# A minibinder for a DUF1540 domain

Look first at a phenylalanine in the loops of our target, a DUF1540 domain-containing protein. Strands from an 89-residue minibinder lie across its ring.

The target: MEISSIASCDMTACSYNMKNQCHTFAITVGAHAECDTLYYRAKRQGGIEETEGKIGACIASECKFNERLECQAGRIDVGSHEAHADCKTFEPRA

The starting binder: GLFSKNAEIRQLSFIKPNYVRLVVKIKDGEKTAVFNLEFKREGDKWIVRPHSKESRELLDIKELEKEVKGLSPKEAAKKALEIILKKVQ

Co-folded model of the target and the binder:
């Protein structure tokens, strides 16, 4: 079972964002489907250029893809919403 | 402790000479905690950034930096895991 990855992120102000790709290695998705790893303080560009961002953990228990803090969606898209970056792939359980 | 000795603990790590990432997921019934730590080497020390709510709220990041100063990447990750588990168990 592969760790789900971040297909794209449009929060270009984040220090880990490079060309709409996440390079922080692993994010945490919070209870309201927000990226809890978002980082604005860009004294230096963050991340490792060759790393593909992964979903290290997700605590949004109401998402159908959440299994024991793991995302099962395979790939997610992250989009900006006001001051937050949110998982756009979230789907509530039936 | 917040978690019993029987808590499920899973981790994800990425270890390079000047960069360490450690994600620790802890589940004990309905109770959960997620620690997500980034270590960047600067000279002889590690600068640590927390990337989860529990990492920001439950860990003294400056003290963690002192505890891992001078350690190899692997030893820094191991020390950080020990500190996390001592804090919550």
């Amino acid at each position: 079972m592969e760790i789900s990855s971040i297909a794209s992120c449009d929060m270009t102000a984040c220090s880990y964002n490079m060309k709409n790709q996440c390079h922080t290695f692993a994010i945490t998705v919070g209870a309201h489907a927000e990226c809890d790893t978002l980082y604005y303080r860009a004294k230096r560009q963050g991340g490792i250029e060759e790393t593909e961002g992964k979903i290290g953990a997700c605590i949004a228990s109401e998402c159908k893809f959440n299994e024991r803090l793991e995302c099962q969606a395979g790939r997610i898209d992250v989009g900006s919403h006001e001051a937050h970056a949110d998982c756009k792939t979230f789907e509530p359980r039936a | 402790g917040l978690f019993s000795k029987n808590a499920e603990i899973r981790q994800l790590s990425f270890i390079k000479p000047n960069y360490v990432r450690l994600v620790v997921k802890i589940k004990d019934g309905e109770k959960t905690a997620v620690f997500n730590l980034e270590f960047k080497r600067e000279g002889d020390k590690w600068i640590v950034r927390p990337h989860s709510k529990e990492s920001r709220e439950l860990l003294d990041i400056k003290e963690l930096e002192k505890e891992v100063k001078g350690l190899s990447p692997k030893e820094a990750a191991k020390k950080a895991l020990e500190i996390i588990l001592k804090k919550v168990q």

Every structure and binding effect here is computed and would need experimental confirmation. Each round edits the reference, our best design so far. Edited residues are the binder's, and their partners are the target's.

## Phe14Pro + Asn36Ile

In strand 1, Phe14 rests against target Phe25 and Thr51. In strand 3, Asn36 hydrogen-bonds to Thr28 and the Ala26 backbone. Bearing both substitutions, the binder is predicted to bind far less strongly. No reliable complex emerges. Proline may distort the strand, and isoleucine's side chain cannot hydrogen-bond, but we cannot separate their effects.

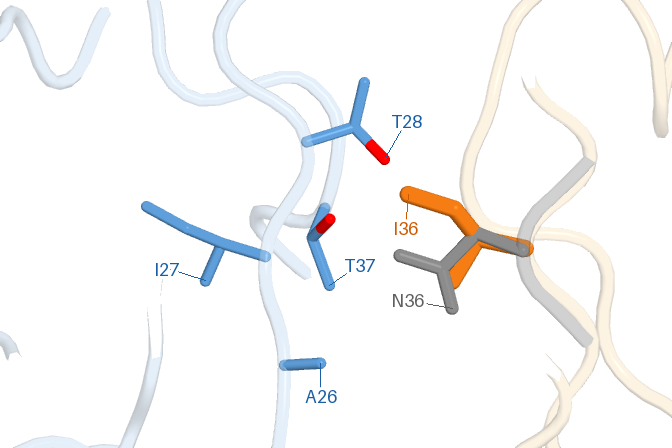
Asn36Ile laid onto the reference pose near target Ala26 and Thr28, with the old side chain gray, the new orange and the target blue. In every panel, a dashed line is a polar contact in that particular model; the text counts only contacts that most of the models share.

## Arg10Gln

Arg10, in strand 1, forms a salt bridge with target Glu70 while sitting near the like-charged Arg68. The predicted effect on affinity is strongly detrimental. Glutamine hardly reaches either, so the salt bridge probably outweighs the repulsion.

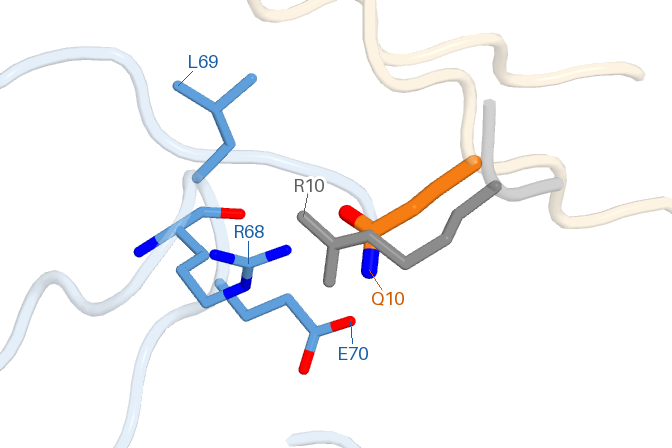
Arg10Gln with target Arg68, Leu69 and Glu70.

## Ala33Gly + His51Asn

Ala33, in strand 3, has no lasting partner. His51, in a loop, lies against target Tyr16 and Thr37, hydrogen-bonds to Tyr16, and bonds through its backbone to Thr28 and Thr37. The model calls this pair a probable improvement, and it becomes the reference.

Asn51 keeps those hydrogen bonds, while Gly33 has no steady contact. Binder Phe14 gains Ile48, and binder Val23 slips off Gly56. A compact amide may fit better, though neither edit is tested alone.

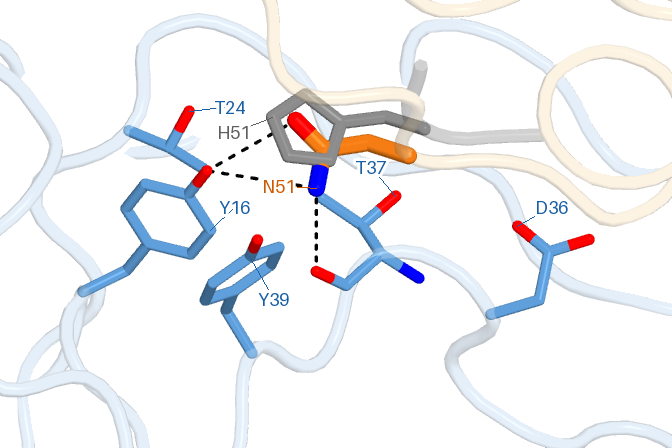
His51Asn with target Tyr16, Asp36 and Thr37.

## Asn36Met

Asn36 now touches target Thr28 and hydrogen-bonds to Thr37 and the Ala26 backbone. With methionine, predicted binding is much weaker. The model finds no convincing pose, plausibly because a long, greasy chain cannot replace the amide's bonds.

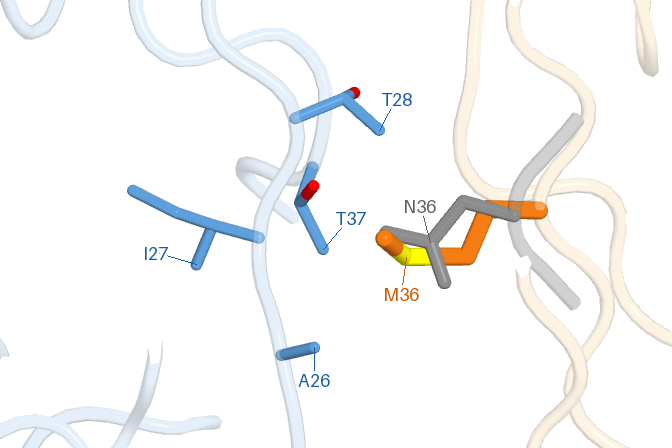
Asn36Met with target Ala26, Thr28 and Thr37.

## Asn36Glu

We take the same asparagine, with the same partners, to glutamate. The expected effect on affinity is severely detrimental. Again the pose is uncertain. Glutamate is longer, charged and unable to donate a hydrogen bond, so polarity alone seems insufficient.

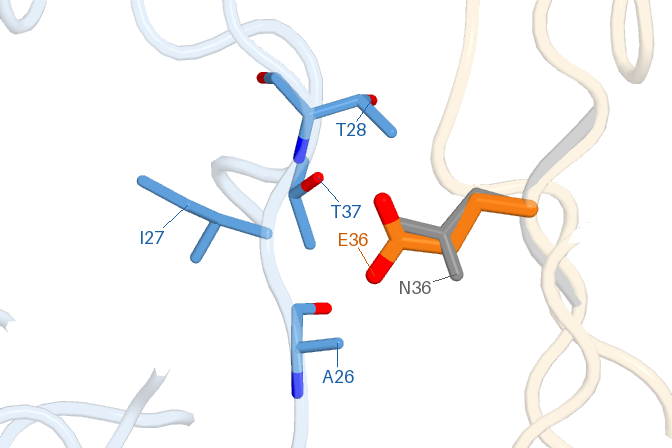
Asn36Glu laid onto the reference pose near target Ala26, Thr28 and Thr37.

## Val23His

Val23, in strand 2, only grazes target Ala26, Thr28, Gly56 and Ala57. Histidine here is a probable impairment, and a large one. It reaches Gly56, while binder Arg10 moves away from Arg68. Those contacts don't explain the loss, although a polar ring may be costly to bury.

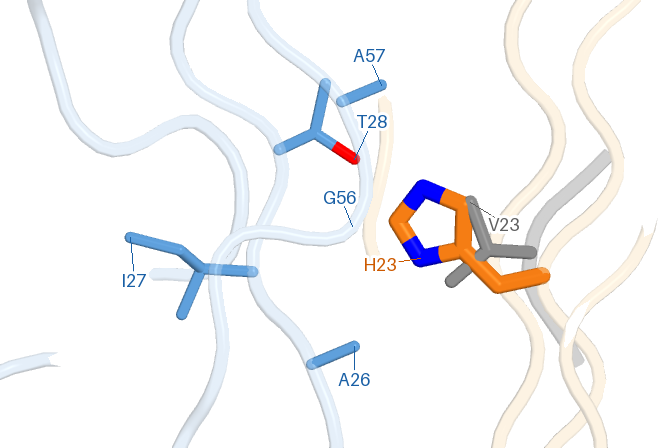
Val23His with target Ala26, Gly56 and Ala57.

## Arg49Asp

Arg49, in strand 4, lies against target Tyr39. Bearing aspartate, the binder is expected to bind far less strongly. No dependable pose remains. A short acid presumably cannot mimic a long cation beside an aromatic ring.

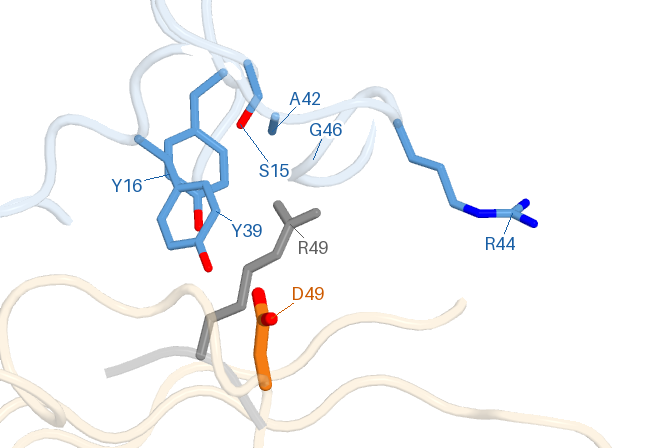
Arg49Asp laid onto the reference pose near target Tyr16, Tyr39 and Arg44.

## Lys27Leu

Lys27, in strand 2, makes no sustained contact. The computed effect on affinity is beneficial, and we carry leucine forward.

It settles against target Arg68 and Leu69, probably adding hydrophobic contact while removing a positive charge near the arginine. Binder Tyr19 and Arg21 also gain hydrogen bonds to target Thr24.

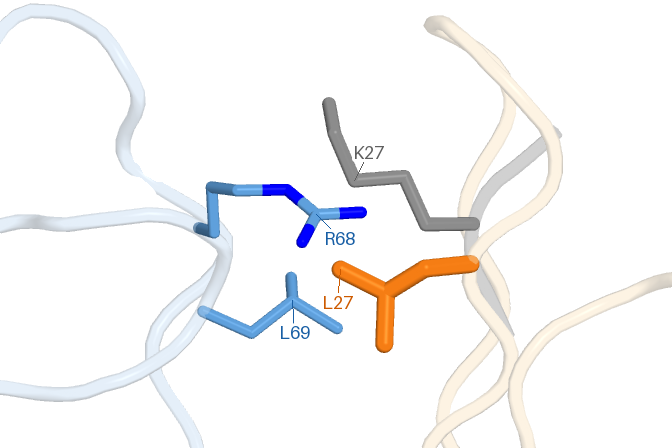
Lys27Leu with target Arg68 and Leu69.

## Thr32Val

Thr32, in strand 3, leans on target Leu69. In the model, valine is a probable wash, so threonine stays. The similarly shaped valine makes the same contact, suggesting that the hydroxyl matters little.

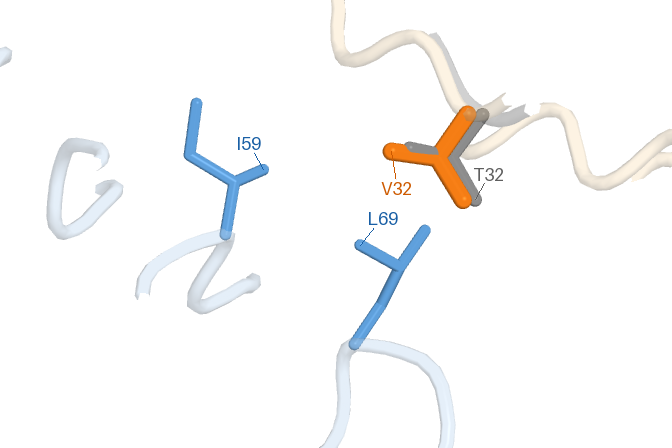
Thr32Val with target Ile59 and Leu69.

## Leu12Ile

Leu12, in strand 1, nestles against target Ile3 and Phe25. With isoleucine, the binder is predicted to bind less strongly.

Isoleucine keeps both partners and adds Gly56, but binder Arg21 stops packing against Thr24 and binder Asn36 loses its bond to Thr37. Branching nearer the backbone may shift the fit.

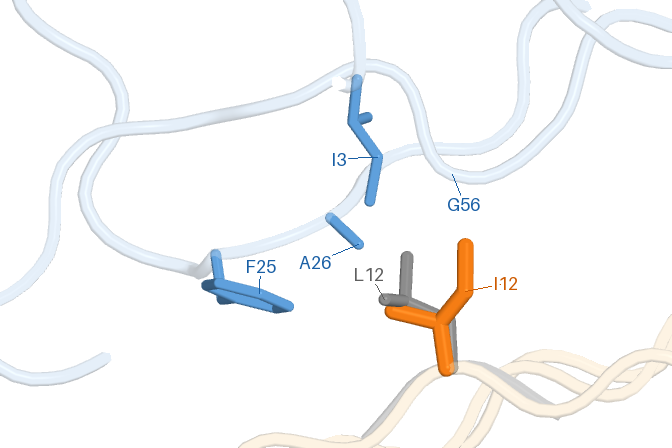
Leu12Ile with target Ile3, Phe25 and Gly56.

## Arg21Asn

Arg21, in strand 2, covers target Thr24 and Phe25 and hydrogen-bonds to the threonine's side chain and backbone. No real effect on affinity is expected, and the reference stands.

Asparagine keeps Phe25 and bonds to the Ala26 backbone. Binder Tyr19 gains a bond to the Phe25 backbone, while binder Asn36 and Asn51 each lose one to Thr37. These exchanges may cancel.

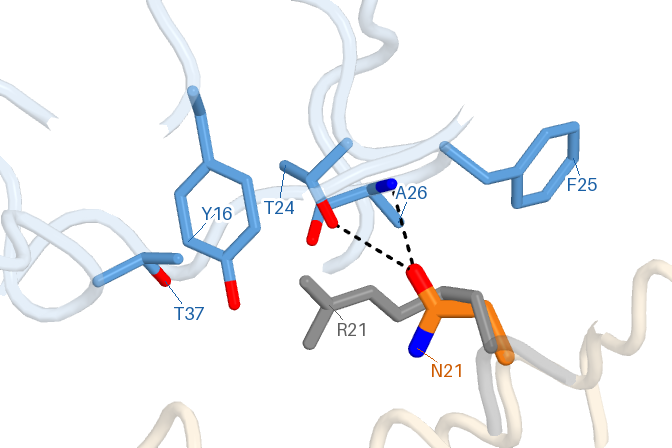
Arg21Asn with target Thr24, Phe25 and Ala26.

## Phe14Leu

Phe14 now spans target Phe25, Ile48, Glu50 and Thr51. Leucine is a probable wash in predicted binding, and we leave it behind. It retains only Phe25, while binder Lys16 picks up Ile48. An aromatic ring seems optional here.

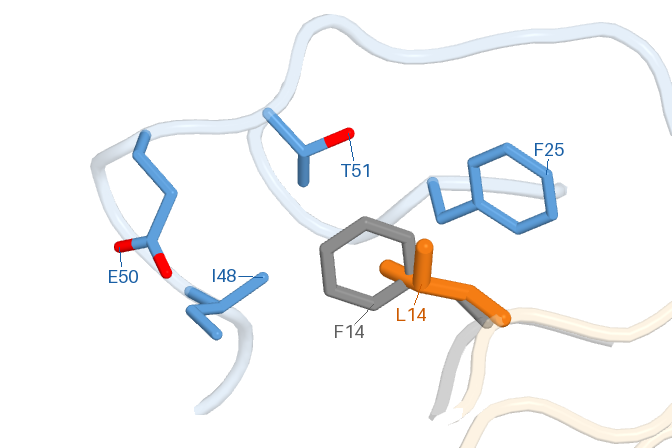
Phe14Leu with target Phe25, Ile48 and Glu50.

## Glu38Lys + Lys40Glu

In strand 3, Glu38 touches target Tyr16 and hydrogen-bonds to it and the Gly47 backbone. Lys40 bonds to the backbone of Gln45 and Gly47. With the charges swapped, predicted binding is far weaker.

The complex cannot be placed with confidence. Each swap exchanges hydrogen-bond donor and acceptor, a likely mismatch, but either could be responsible.

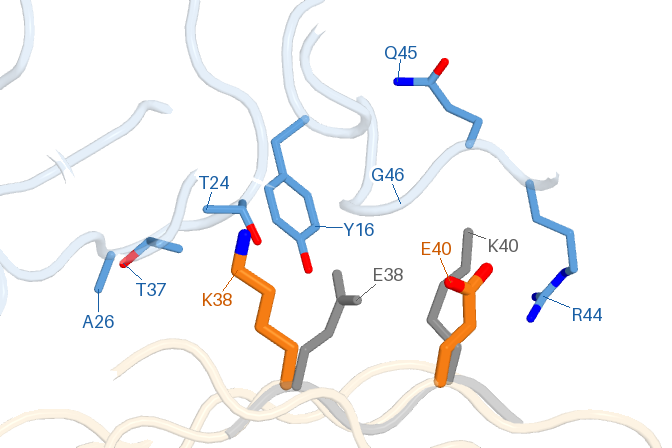
Glu38Lys + Lys40Glu laid onto the reference pose near target Tyr16, Gln45 and Gly46.

## Arg21Trp + Glu38Asp

Arg21 holds target Thr24 and Phe25, and Glu38 holds Tyr16 and Gly47. The expected effect on affinity is negligible, so we keep neither edit.

Tryptophan bonds to Thr24 and covers Phe25 and Ile48, while aspartate keeps only the Tyr16 bond. Binder Phe14 loses Ile48, and binder Tyr19 loses Thr24 and Gly47. The big ring may merely take over from its neighbors.

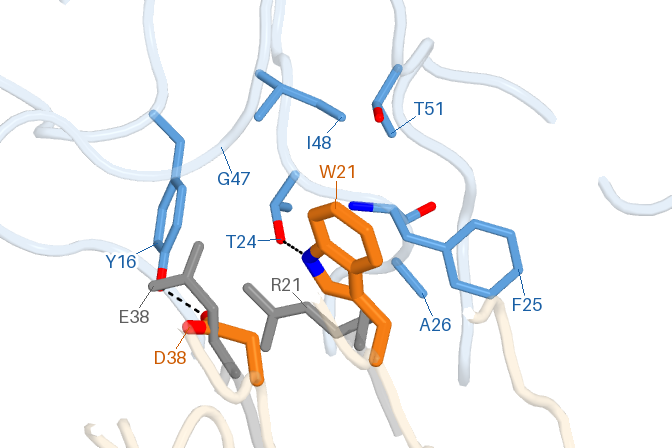
Arg21Trp + Glu38Asp with target Tyr16, Thr24, Phe25 and Ile48.

## Arg21Ser

We return to Arg21, still against target Thr24 and Phe25. Serine is a probable improvement in the model, and gives us a new reference.

It touches only Phe25, but binder Tyr19 now packs against that residue and bonds to its backbone, and binder Arg49 reaches Tyr16. Hydrogen bonds to Thr37 are lost, as with asparagine. Perhaps serine, the smallest residue tried here, leaves Tyr19 the most room.

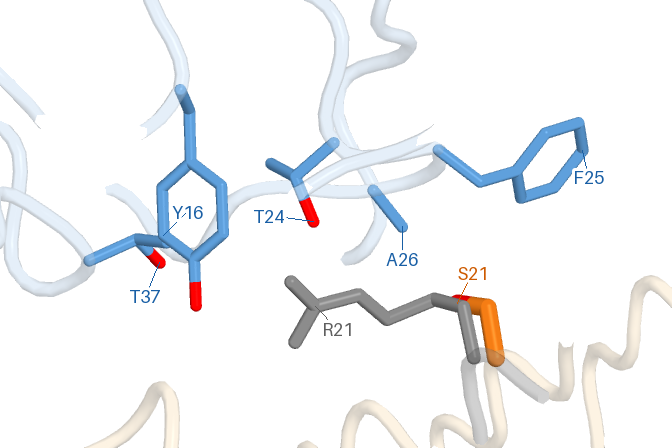
Arg21Ser with target Thr24, Phe25 and Ala26.

## Asn36Trp

Asn36 currently bonds to target Thr28 and the Ala26 backbone. Bearing tryptophan, the binder is predicted to bind much less strongly.

The ring spreads over Ala26, Ile27 and Thr28 without those bonds, and binder Tyr19 loses Phe25 and Gly47. Extra surface apparently cannot replace a small, well-placed amide.

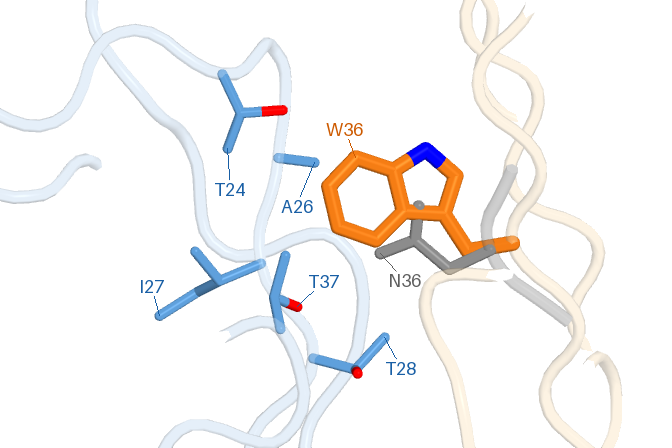
Asn36Trp with target Ala26, Ile27 and Thr28.

## Glu38Asn

Glu38 touches target Tyr16 and now bonds to Tyr16, Thr24 and the Gly47 backbone. Essentially no effect on affinity is expected, and glutamate stays. Asparagine still touches Tyr16 and bonds to Thr24, suggesting that the negative charge is dispensable.

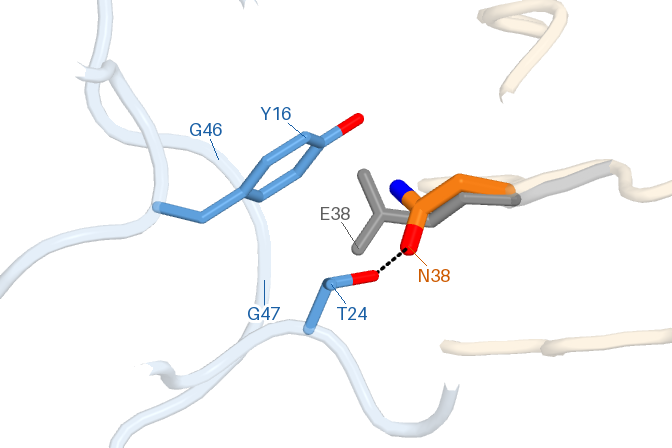
Glu38Asn with target Tyr16, Thr24 and Gly47.

## Leu12Ala + Val23Phe

Leu12 meets target Ile3 and Phe25, while Val23 touches Gly56. Together, these edits are a probable impairment to modelled binding.

Alanine gives up Ile3. Phenylalanine covers Ala26, Ile27, Gly56 and Ala57, but binder Asn36 loses its Thr28 bond. Lost packing, crowding or both could be responsible.

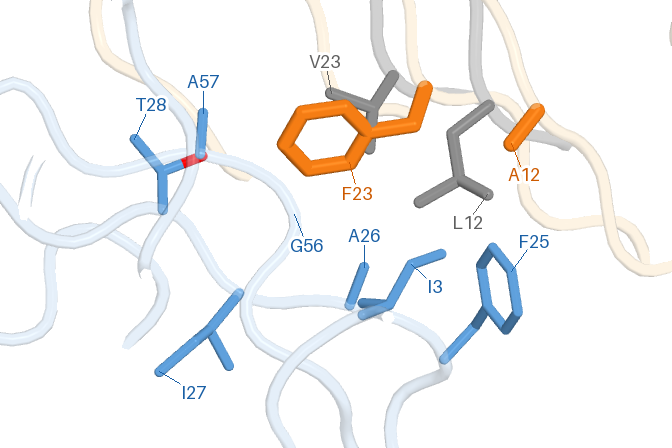
Leu12Ala + Val23Phe with target Ile3, Phe25, Ala26 and Gly56.

## Gly33Phe + Lys40Met

Gly33 just brushes target Leu69. Lys40 touches Gly46 and bonds to the Gln45 and Gly47 backbone. With both substitutions, predicted binding is about unchanged, and the reference holds.

Phenylalanine finds no steady partner, and methionine simply rests on Gly47. The lysine's hydrogen bonds look expendable, at least in this pairing.

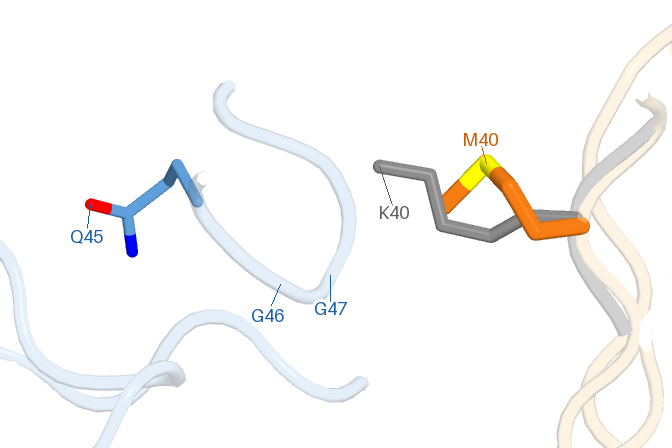
Lys40Met with target Gln45, Gly46 and Gly47.

## The resulting design

Our best design carries Arg21Ser + Lys27Leu + Ala33Gly + His51Asn. Its predicted binding is far better than the starting binder's, with a confidently modelled interface.

Its sequence: GLFSKNAEIRQLSFIKPNYVSLVVKILDGEKTGVFNLEFKREGDKWIVRPNSKESRELLDIKELEKEVKGLSPKEAAKKALEIILKKVQ

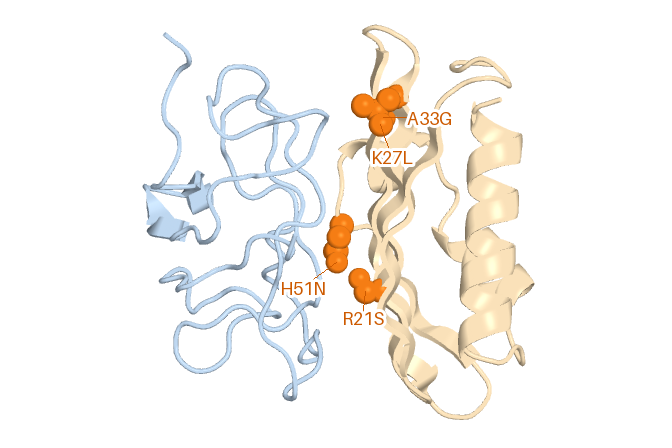
The final complex, with the target pale blue, the binder pale orange and the changed side chains as orange spheres.

## What this target wants

The predictions favor a small amide at binder position 36, bonding to target Ala26 and Thr28. Around target Phe25, they favor leucine at binder position 12, phenylalanine or leucine at 14, and a small serine at 21 alongside binder Tyr19.

At the target's Arg68, Leu69 and Glu70 patch, they favor arginine at binder position 10 and leucine at 27. Near target Tyr16 and Tyr39, they favor a hydrogen-bond acceptor at binder position 38, arginine at 49 and asparagine at 51, the last tested only with Gly33. Binder positions 32, 33 and 40 appear more forgiving.

They argue against bulky, hydrophobic or acidic residues at binder position 36, rings at 23, neutralizing Arg10, an acid at 49, and swapping the charges at 38 and 40 together.